# Fitting a minibinder to steroid delta-isomerase

A loop tryptophan sits among nonpolar side chains and scattered charges on steroid delta-isomerase from *Saccharopolyspora terrae*, the target of this 93-residue minibinder. Every structure and binding change described here is a computed prediction, not a laboratory observation.

Target sequence: MLDYAAPQHFPRASAPMNDVMERYIANINDPDPEFAATAFADSYTGEDPVGTGLLELTRQGSMFDLDLFDVPFTPKKAELIAPVRTTFANSAAMAFTFWAEVDGREITIDIIDVMTFDADGKIVHIDAHWGVNTIRLVD

Starting binder: SDDDDEDRKIDIDVKYDPDSKILRVKVDVKVGDQEIDVDYKAKAKNPTEEQIKKLKKQLKILLNAAVDEYPGDLEMLRLLIPLIIWILLRRFV

In silico complex, binder last:
Amino acid sequence: MLDYAAPQHFPRASAPMNDVMERYIANINDPDPEFAATAFADSYTGEDPVGTGLLELTRQGSMFDLDLFDVPFTPKKAELIAPVRTTFANSAAMAFTFWAEVDGREITIDIIDVMTFDADGKIVHIDAHWGVNTIRLVD
Amino acid sequence: SDDDDEDRKIDIDVKYDPDSKILRVKVDVKVGDQEIDVDYKAKAKNPTEEQIKKLKKQLKILLNAAVDEYPGDLEMLRLLIPLIIWILLRRFV
Repeated sequence: MLDYAAPQHFPRASAPMNDVMERYIANINDPDPEFAATAFADSYTGEDPVGTGLLELTRQGSMFDLDLFDVPFTPKKAELIAPVRTTFANSAAMAFTFWAEVDGREITIDIIDVMTFDADGKIVHIDAHWGVNTIRLVD
Repeated sequence: SDDDDEDRKIDIDVKYDPDSKILRVKVDVKVGDQEIDVDYKAKAKNPTEEQIKKLKKQLKILLNAAVDEYPGDLEMLRLLIPLIIWILLRRFV
């Protein structure tokens, strides 16, 4: 079943999706304020983790910005577990380990992101697959 | 809630003050003879009563999932409770 607009089902090259997803990981490790302007549509959506409800986001936001309350959550780094997986459509996926500090303790989360792209190769939706069973304490 | 497991109880209180625009979330999780209790505040964009009711329901579902995965692991639960609260509150800001 096709859920996409027809011109977006078979992008001419998968390299833009691959590059964007690799840059997403790189931006976690070394934030670049210009990344969002080049990678995201003007507005996009996400679910992070899947099952927690839709987030409506703008290009200037980050799904990991945490200034909204006094919970001490600090992203640290991310590493791909395997190469990015592109498809014959406007979707790509990646598996990565995400390191963060929560309340003075370091954790990892094993995440699979599935992203959907528009015709210009910009991210329009992110489904982040993780849950309580993918979280580990780091000794 | 009256949906108690034999060895757990999760109490959630969510209040919004429209003058200060502060959403306050209090969570008390009891598992056996252990208790975790947190009290967090966030600025919020005028959540409706329906949105607050949904937040309480989602908190209870996710906190139960955390206890199911890590029964008796107080160290892990003390980290998961604030993470779950953060995940759900960011949609209100």

Each step mutates the parent sequence, meaning the best binder so far. Mutated positions always belong to the binder.

## 1. Positions 66, 76, 79 and 80

Assume we introduce A to V at position 66, M to F at 76, L to F at 79 and L to M at 80. Is binding predicted to drop?

Yes, sharply. In the parent, the last three sit on helix 3, against a patch including the target's V102, I135 and L137. Crowding is plausible, but the variant cannot be placed reliably, so the cause stays uncertain.

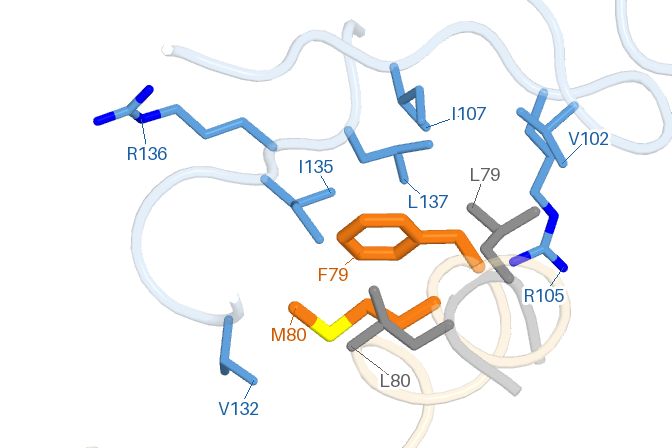
Mutations L to F at 79 and L to M at 80 near target V102, I135 and L137, with old side chains gray, new ones orange and target residues blue. These views use one predicted model apiece and draw its polar contacts as dashes; some don't hold up in repeat predictions, and the text doesn't count them.

## 2. Positions 40, 75, 90 and 91

Which way does affinity move with Y to W at position 40, E to S at 75, R to E at 90 and R to N at 91?

Downward, the model predicts, though it finds no dependable pose. The mutations remove salt bridges to the target's R105 and D48, and the new E90 might repel that aspartate. The parent stays.

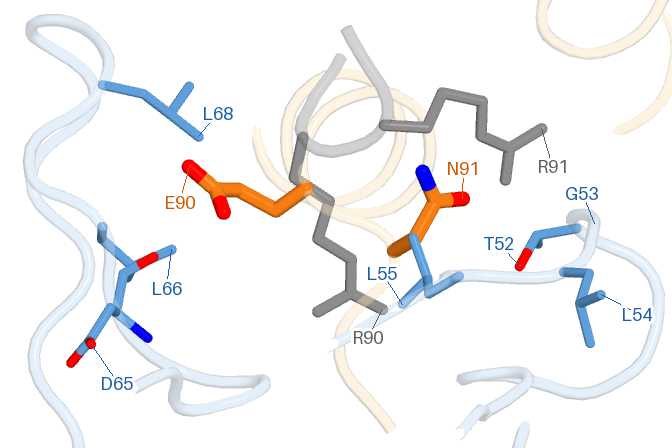
Mutations R to E at 90 and R to N at 91, overlaid on the earlier pose near target T52, G53 and L55.

## 3. Positions 75 and 89

Do E to Q at position 75 and L to I at 89 improve binding?

No, predicted binding is level, and neither is kept. Q75 still touches the target's R105 without a salt bridge, suggesting that this charge pair is dispensable. I89 preserves the contact with target F69.

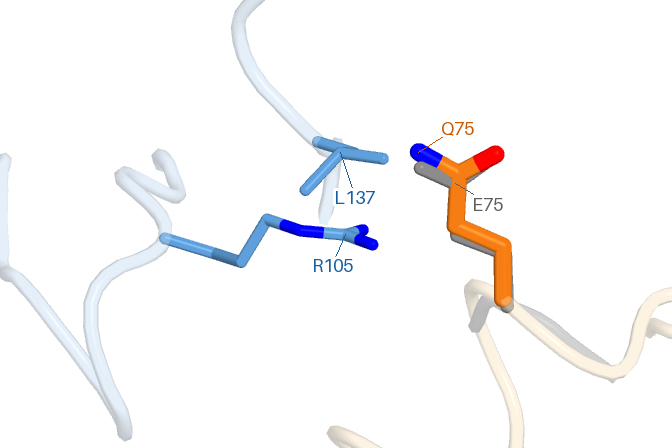
Mutation E to Q at 75, beside target R105 and L137.

## 4. Positions 66 and 69

Suppose helix 2 takes A to S at position 66 and E to I at 69. Should binding weaken?

No, it is predicted to hold steady, so the parent remains. Position 66 only grazes the target's V132 either way, while I69 keeps that valine but loses target N133.

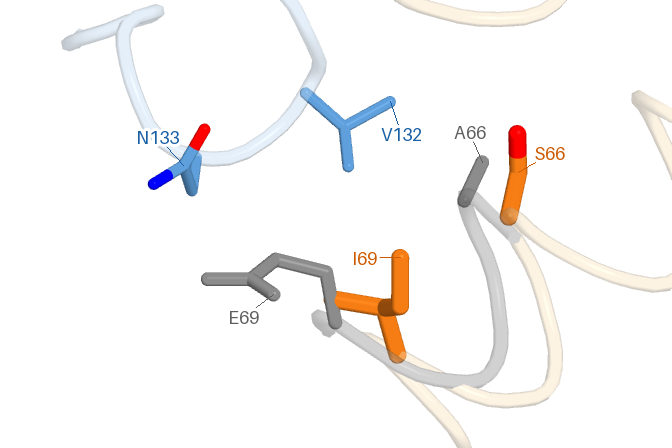
Mutations E to I at 69 and A to S at 66, with target V132 and N133.

## 5. Positions 80 and 82

Where does affinity go with L to V at position 80 and P to I at 82?

Steeply upward in the prediction, and both join the parent sequence. Proline hardly reaches the target's V71, whereas I82 nestles against its P72, V102 and D103. Binder K41 and R78 gain salt bridges to target D70 and D103, respectively.

Isoleucine offers more nonpolar surface and restores the backbone NH that helices favor. Since V80 loosens its contacts, I82 seems the likelier contributor, though neither is tested alone.

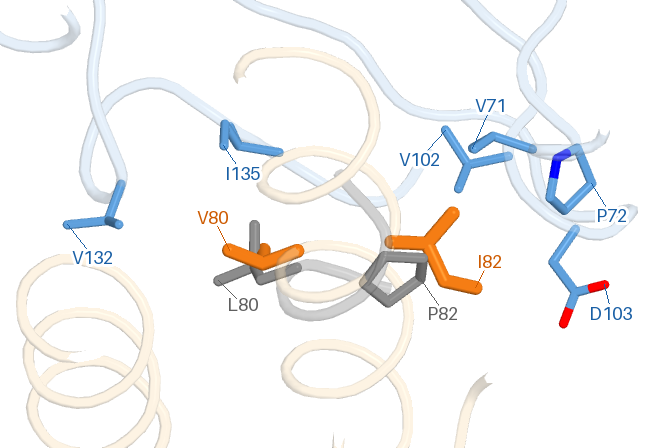
Mutations P to I at 82 and L to V at 80, with target P72, V102, D103 and I135.

## 6. Positions 24, 58, 59 and 79

Is a variant with R to K at position 24, Q to R at 58, L to I at 59 and L to I at 79 an improvement?

No, modelled binding is about the same, and it is set aside. Positions 24 and 59 make no lasting target contact, R58 retains a hydrogen bond to the target's T52 backbone, and I79 adds target I107 without evident benefit.

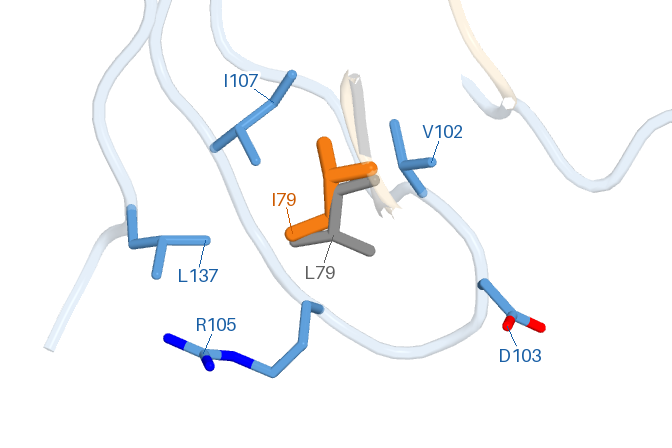
Mutation L to I at 79, among target V102, R105, I107 and L137.

## 7. Positions 54 and 91

Imagine K to F at position 54 with R to A at 91. Is binding expected to fall?

No, it is predicted to stay level, leaving the parent unchanged. A91 gives up a hydrogen bond to the target's T52 backbone, while F54 settles onto target T52 and G53. Loss and gain may cancel.

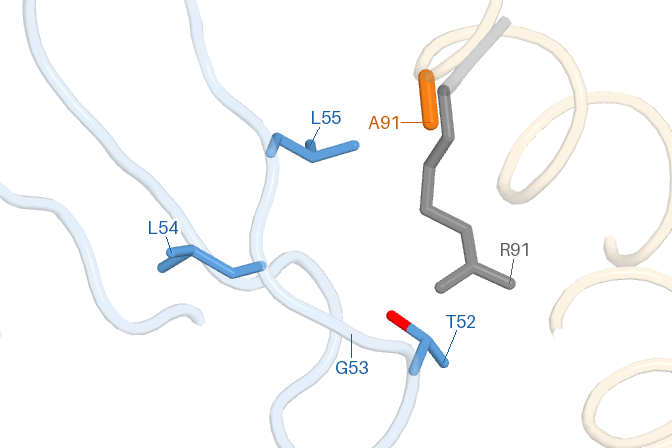
Mutation R to A at 91, beside target T52 through L55.

## 8. Positions 59 and 62

In which direction do L to G at position 59 and L to M at 62 move affinity?

Upward, by prediction, and both helix 2 mutations carry forward. Flexible M62 rests against the target's T52, which leucine only brushes, and binder A65 gains contact with target V132. G59 has no steady target partner, so any effect is probably indirect.

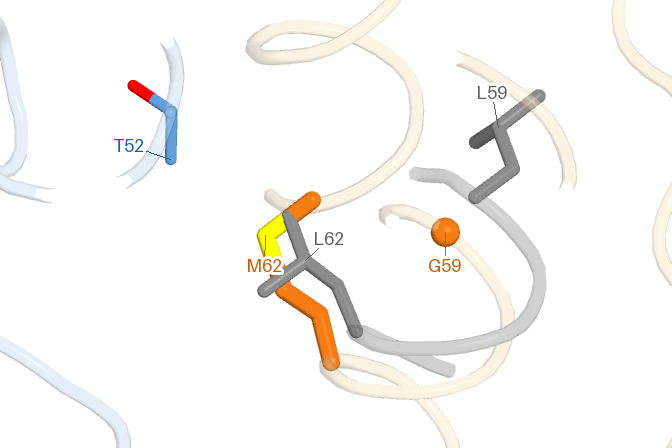
Mutations L to M at 62 and L to G at 59, with target T52.

## 9. Positions 40 and 91

Do Y to E at position 40 and R to A at 91 make a better binder?

No, predicted binding worsens, and both are dropped. On strand 3, E40 loses contact with the target's D70, perhaps through charge repulsion, and binder K41 loses a backbone hydrogen bond to it. A91 again releases target T52.

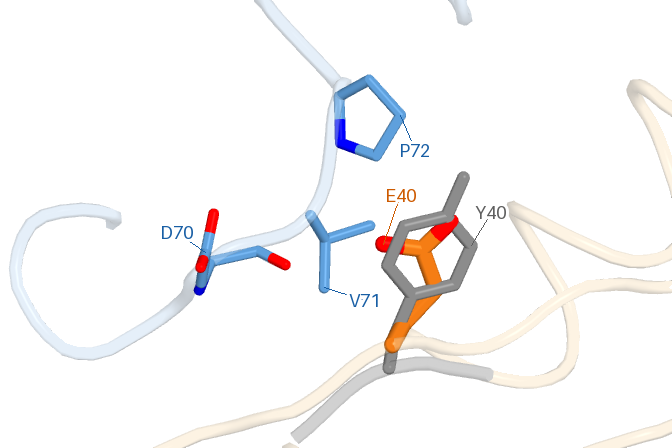
Mutation Y to E at 40, near target D70, V71 and P72.

## 10. Positions 70 and 93

Assume Y to L at position 70 and V to F at 93. Does predicted binding decline?

Yes, and the parent stands. Leucine lacks the hydroxyl that presumably bonds Y70 to the backbone of target V132 and I135. Terminal F93 leaves the target's L68 and F69, and the whole pose shifts, making blame hard to assign.

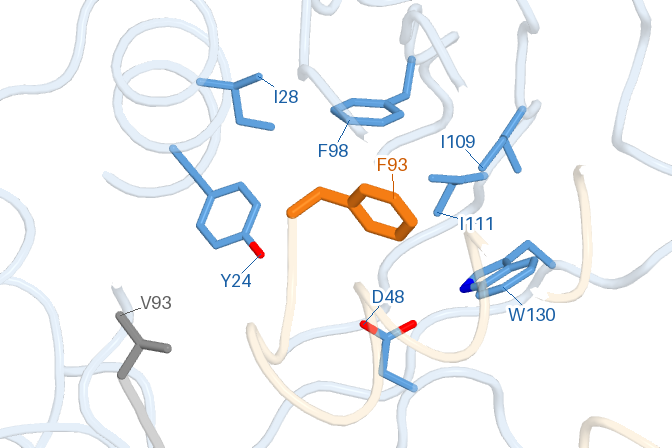
Mutation V to F at 93, with the old binder overlaid on the new pose and target Y24, F98 and W130 drawn.

## 11. Positions 86 and 90

How does affinity respond to W to V at position 86 and R to V at 90?

It falls in the model, so neither is retained. V86 still meets the target's V71 and F73 but no longer spans to its F64 and F69. V90 forfeits the salt bridge and hydrogen bond to target D48. Both reach and charge probably matter here.

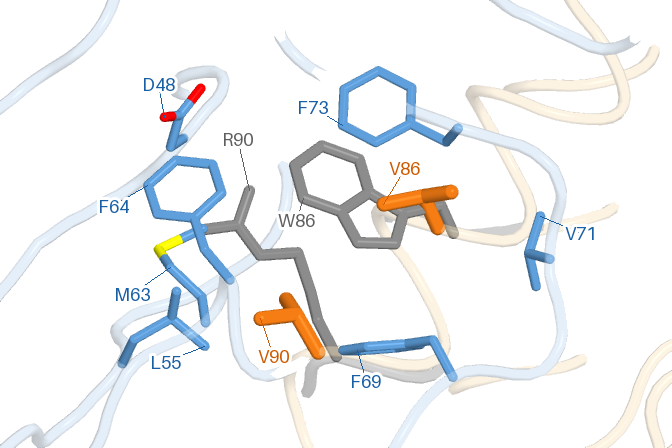
Mutations W to V at 86 and R to V at 90, with target D48, F64, F69 and F73.

## 12. Positions 69 and 82

Does E to K at position 69 with I to H at 82 represent an improvement?

No, it is a large predicted regression and is discarded. K69 loses the target's N133, but that loss is tolerated in step 4. H82 keeps the same neighbors, yet binder K41 loses its bonds to target D70. A polar ring may sit poorly between target P72 and V102.

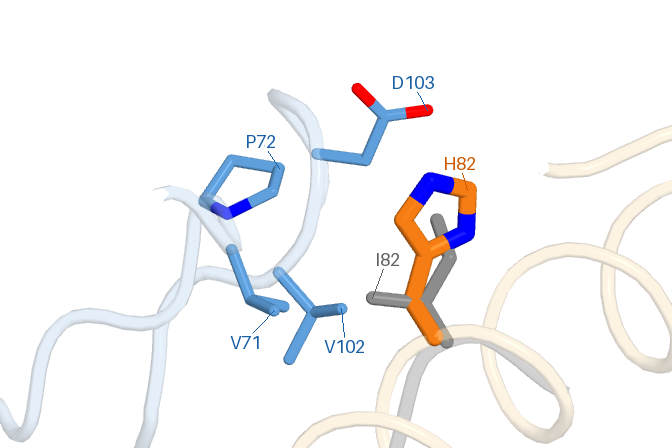
Mutation I to H at 82, against target P72, V102 and D103.

## 13. Positions 43 and 87

Suppose we make K to E at position 43 and I to A at 87. Will binding suffer?

Yes, the prediction is weaker, so the parent continues. Position 43 loses its backbone pairing with the target's L68. Alanine appears too short to replace isoleucine against target P49, T52 and W130.

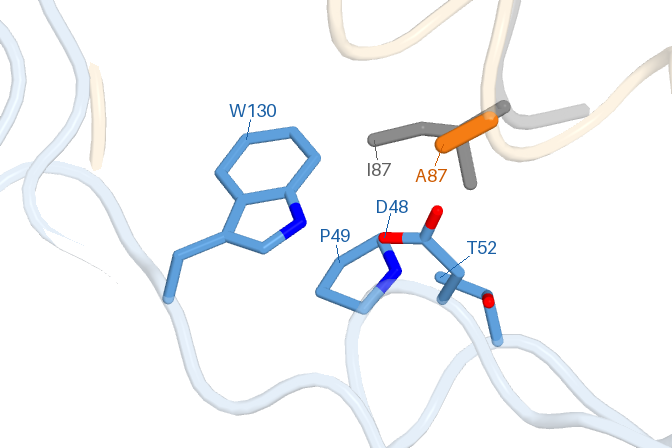
Mutation I to A at 87, near target P49, T52 and W130.

## 14. Positions 54, 70, 76 and 87

Which way does affinity go with K to F at position 54, Y to F at 70, M to L at 76 and I to L at 87?

Computed affinity rises, and all four enter the parent sequence. F54 covers the target's T52 and G53, L76 lies along its R136 and L137, and L87 meets its P49 and W130. F70 trades hydrogen bonds for nonpolar contact with target V132. Unlike in step 7, F54 arrives with R91 intact, which may help, but no mutation is isolated.

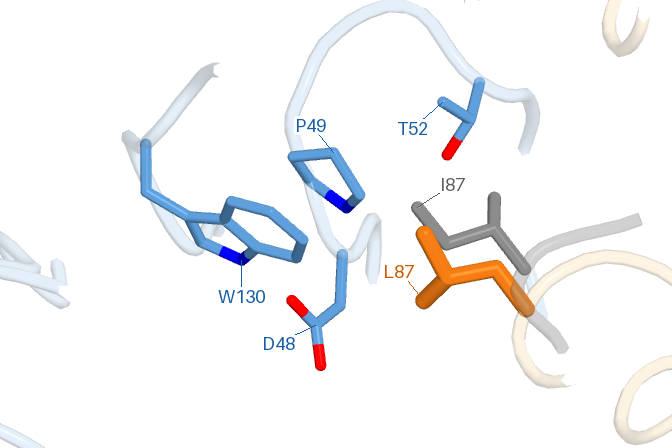
Mutation I to L at 87, near target P49, T52 and W130.

## 15. Positions 65 and 70

Is binding improved by A to L at position 65 and F to K at 70?

No, it is predicted to weaken, and neither is adopted. Both positions lose the target's V132. Charged lysine is probably a poor partner for that valine, and leucine may not fit where alanine does.

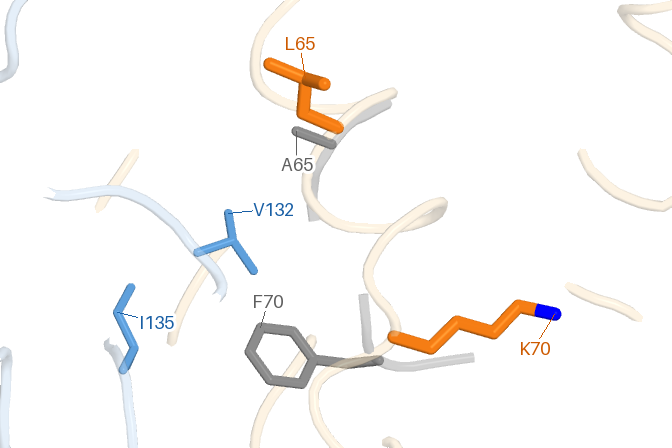
Mutations F to K at 70 and A to L at 65, with target V132 and I135.

## 16. Positions 79 and 91

Assume L to I at position 79 and R to A at 91. Is a drop predicted?

Yes, a large one, so the parent holds. I79 keeps the target's V102 and R105, but A91 loses hydrogen bonds along the backbone of target T52, G53 and L54. Each mutation appears earlier in a neutral step. Arginine may matter more now that it bonds more extensively and no newly added F54 offsets its removal.

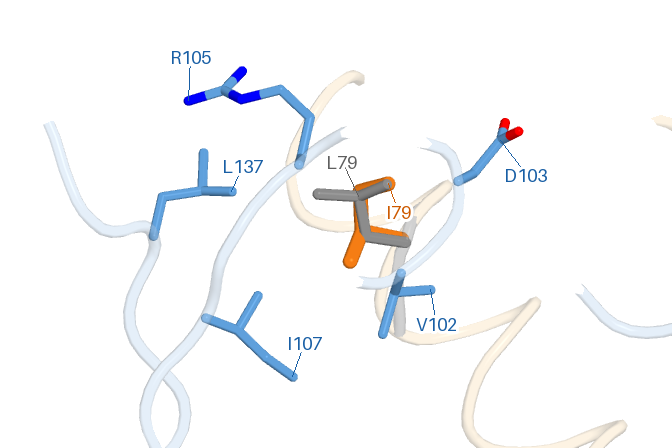
Mutation L to I at 79, with target V102 and R105.

## 17. Positions 40 and 86

Where do Y to L at position 40 and W to V at 86 take affinity?

Downward, as modelled, and both are rejected. L40 loses the target's D70 and V71, while V86 loses its F69. The smaller side chains seem unable to cover this loop as aromatic rings do.

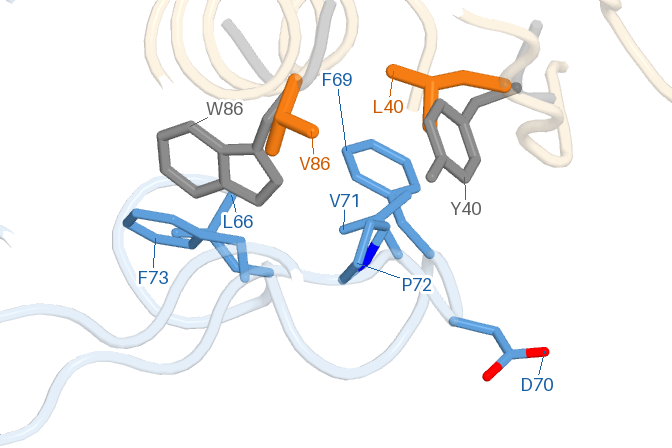
Mutations W to V at 86 and Y to L at 40, along target F69 through F73.

## What this target wants

The best design comes from step 14, also carries the mutations of steps 5 and 8, and is predicted to bind far better than the start.

Final binder: SDDDDEDRKIDIDVKYDPDSKILRVKVDVKVGDQEIDVDYKAKAKNPTEEQIKFLKKQGKIMLNAAVDEFPGDLELLRLVIILIIWLLLRRFV

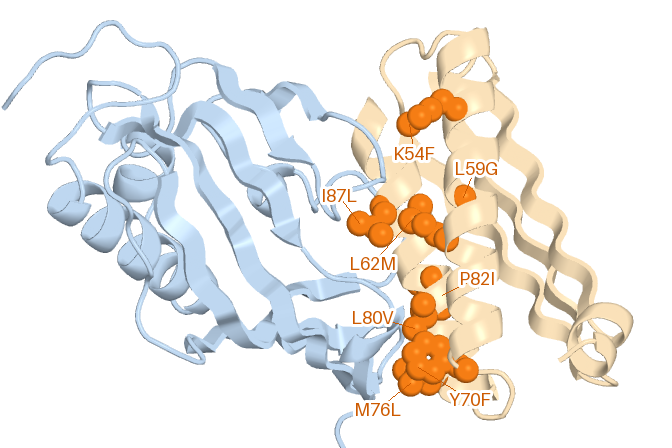
The final complex, with the target pale blue, the binder pale orange and side chains that differ from the start as orange spheres.

The predictions favor a nonpolar face on binder helix 3: I82 against target P72 and V102, L83 and L87 against target W130, and a broad W86 across target F69, V71 and F73. They also favor arginines at 90 and 91, for the target's D48 and its backbone from T52 to L54.

Around that core, they favor aromatic rings at binder positions 40, 54 and 70, methionine at 62, and backbone pairing between strand 3 and target D70. Because mutations come in groups, these individual preferences are inferences. The designs predicted to bind best avoid proline or histidine at 82, extra bulk around 76 and 79, charge at 40 or 70, and small side chains at 86, 87, 90 and 91.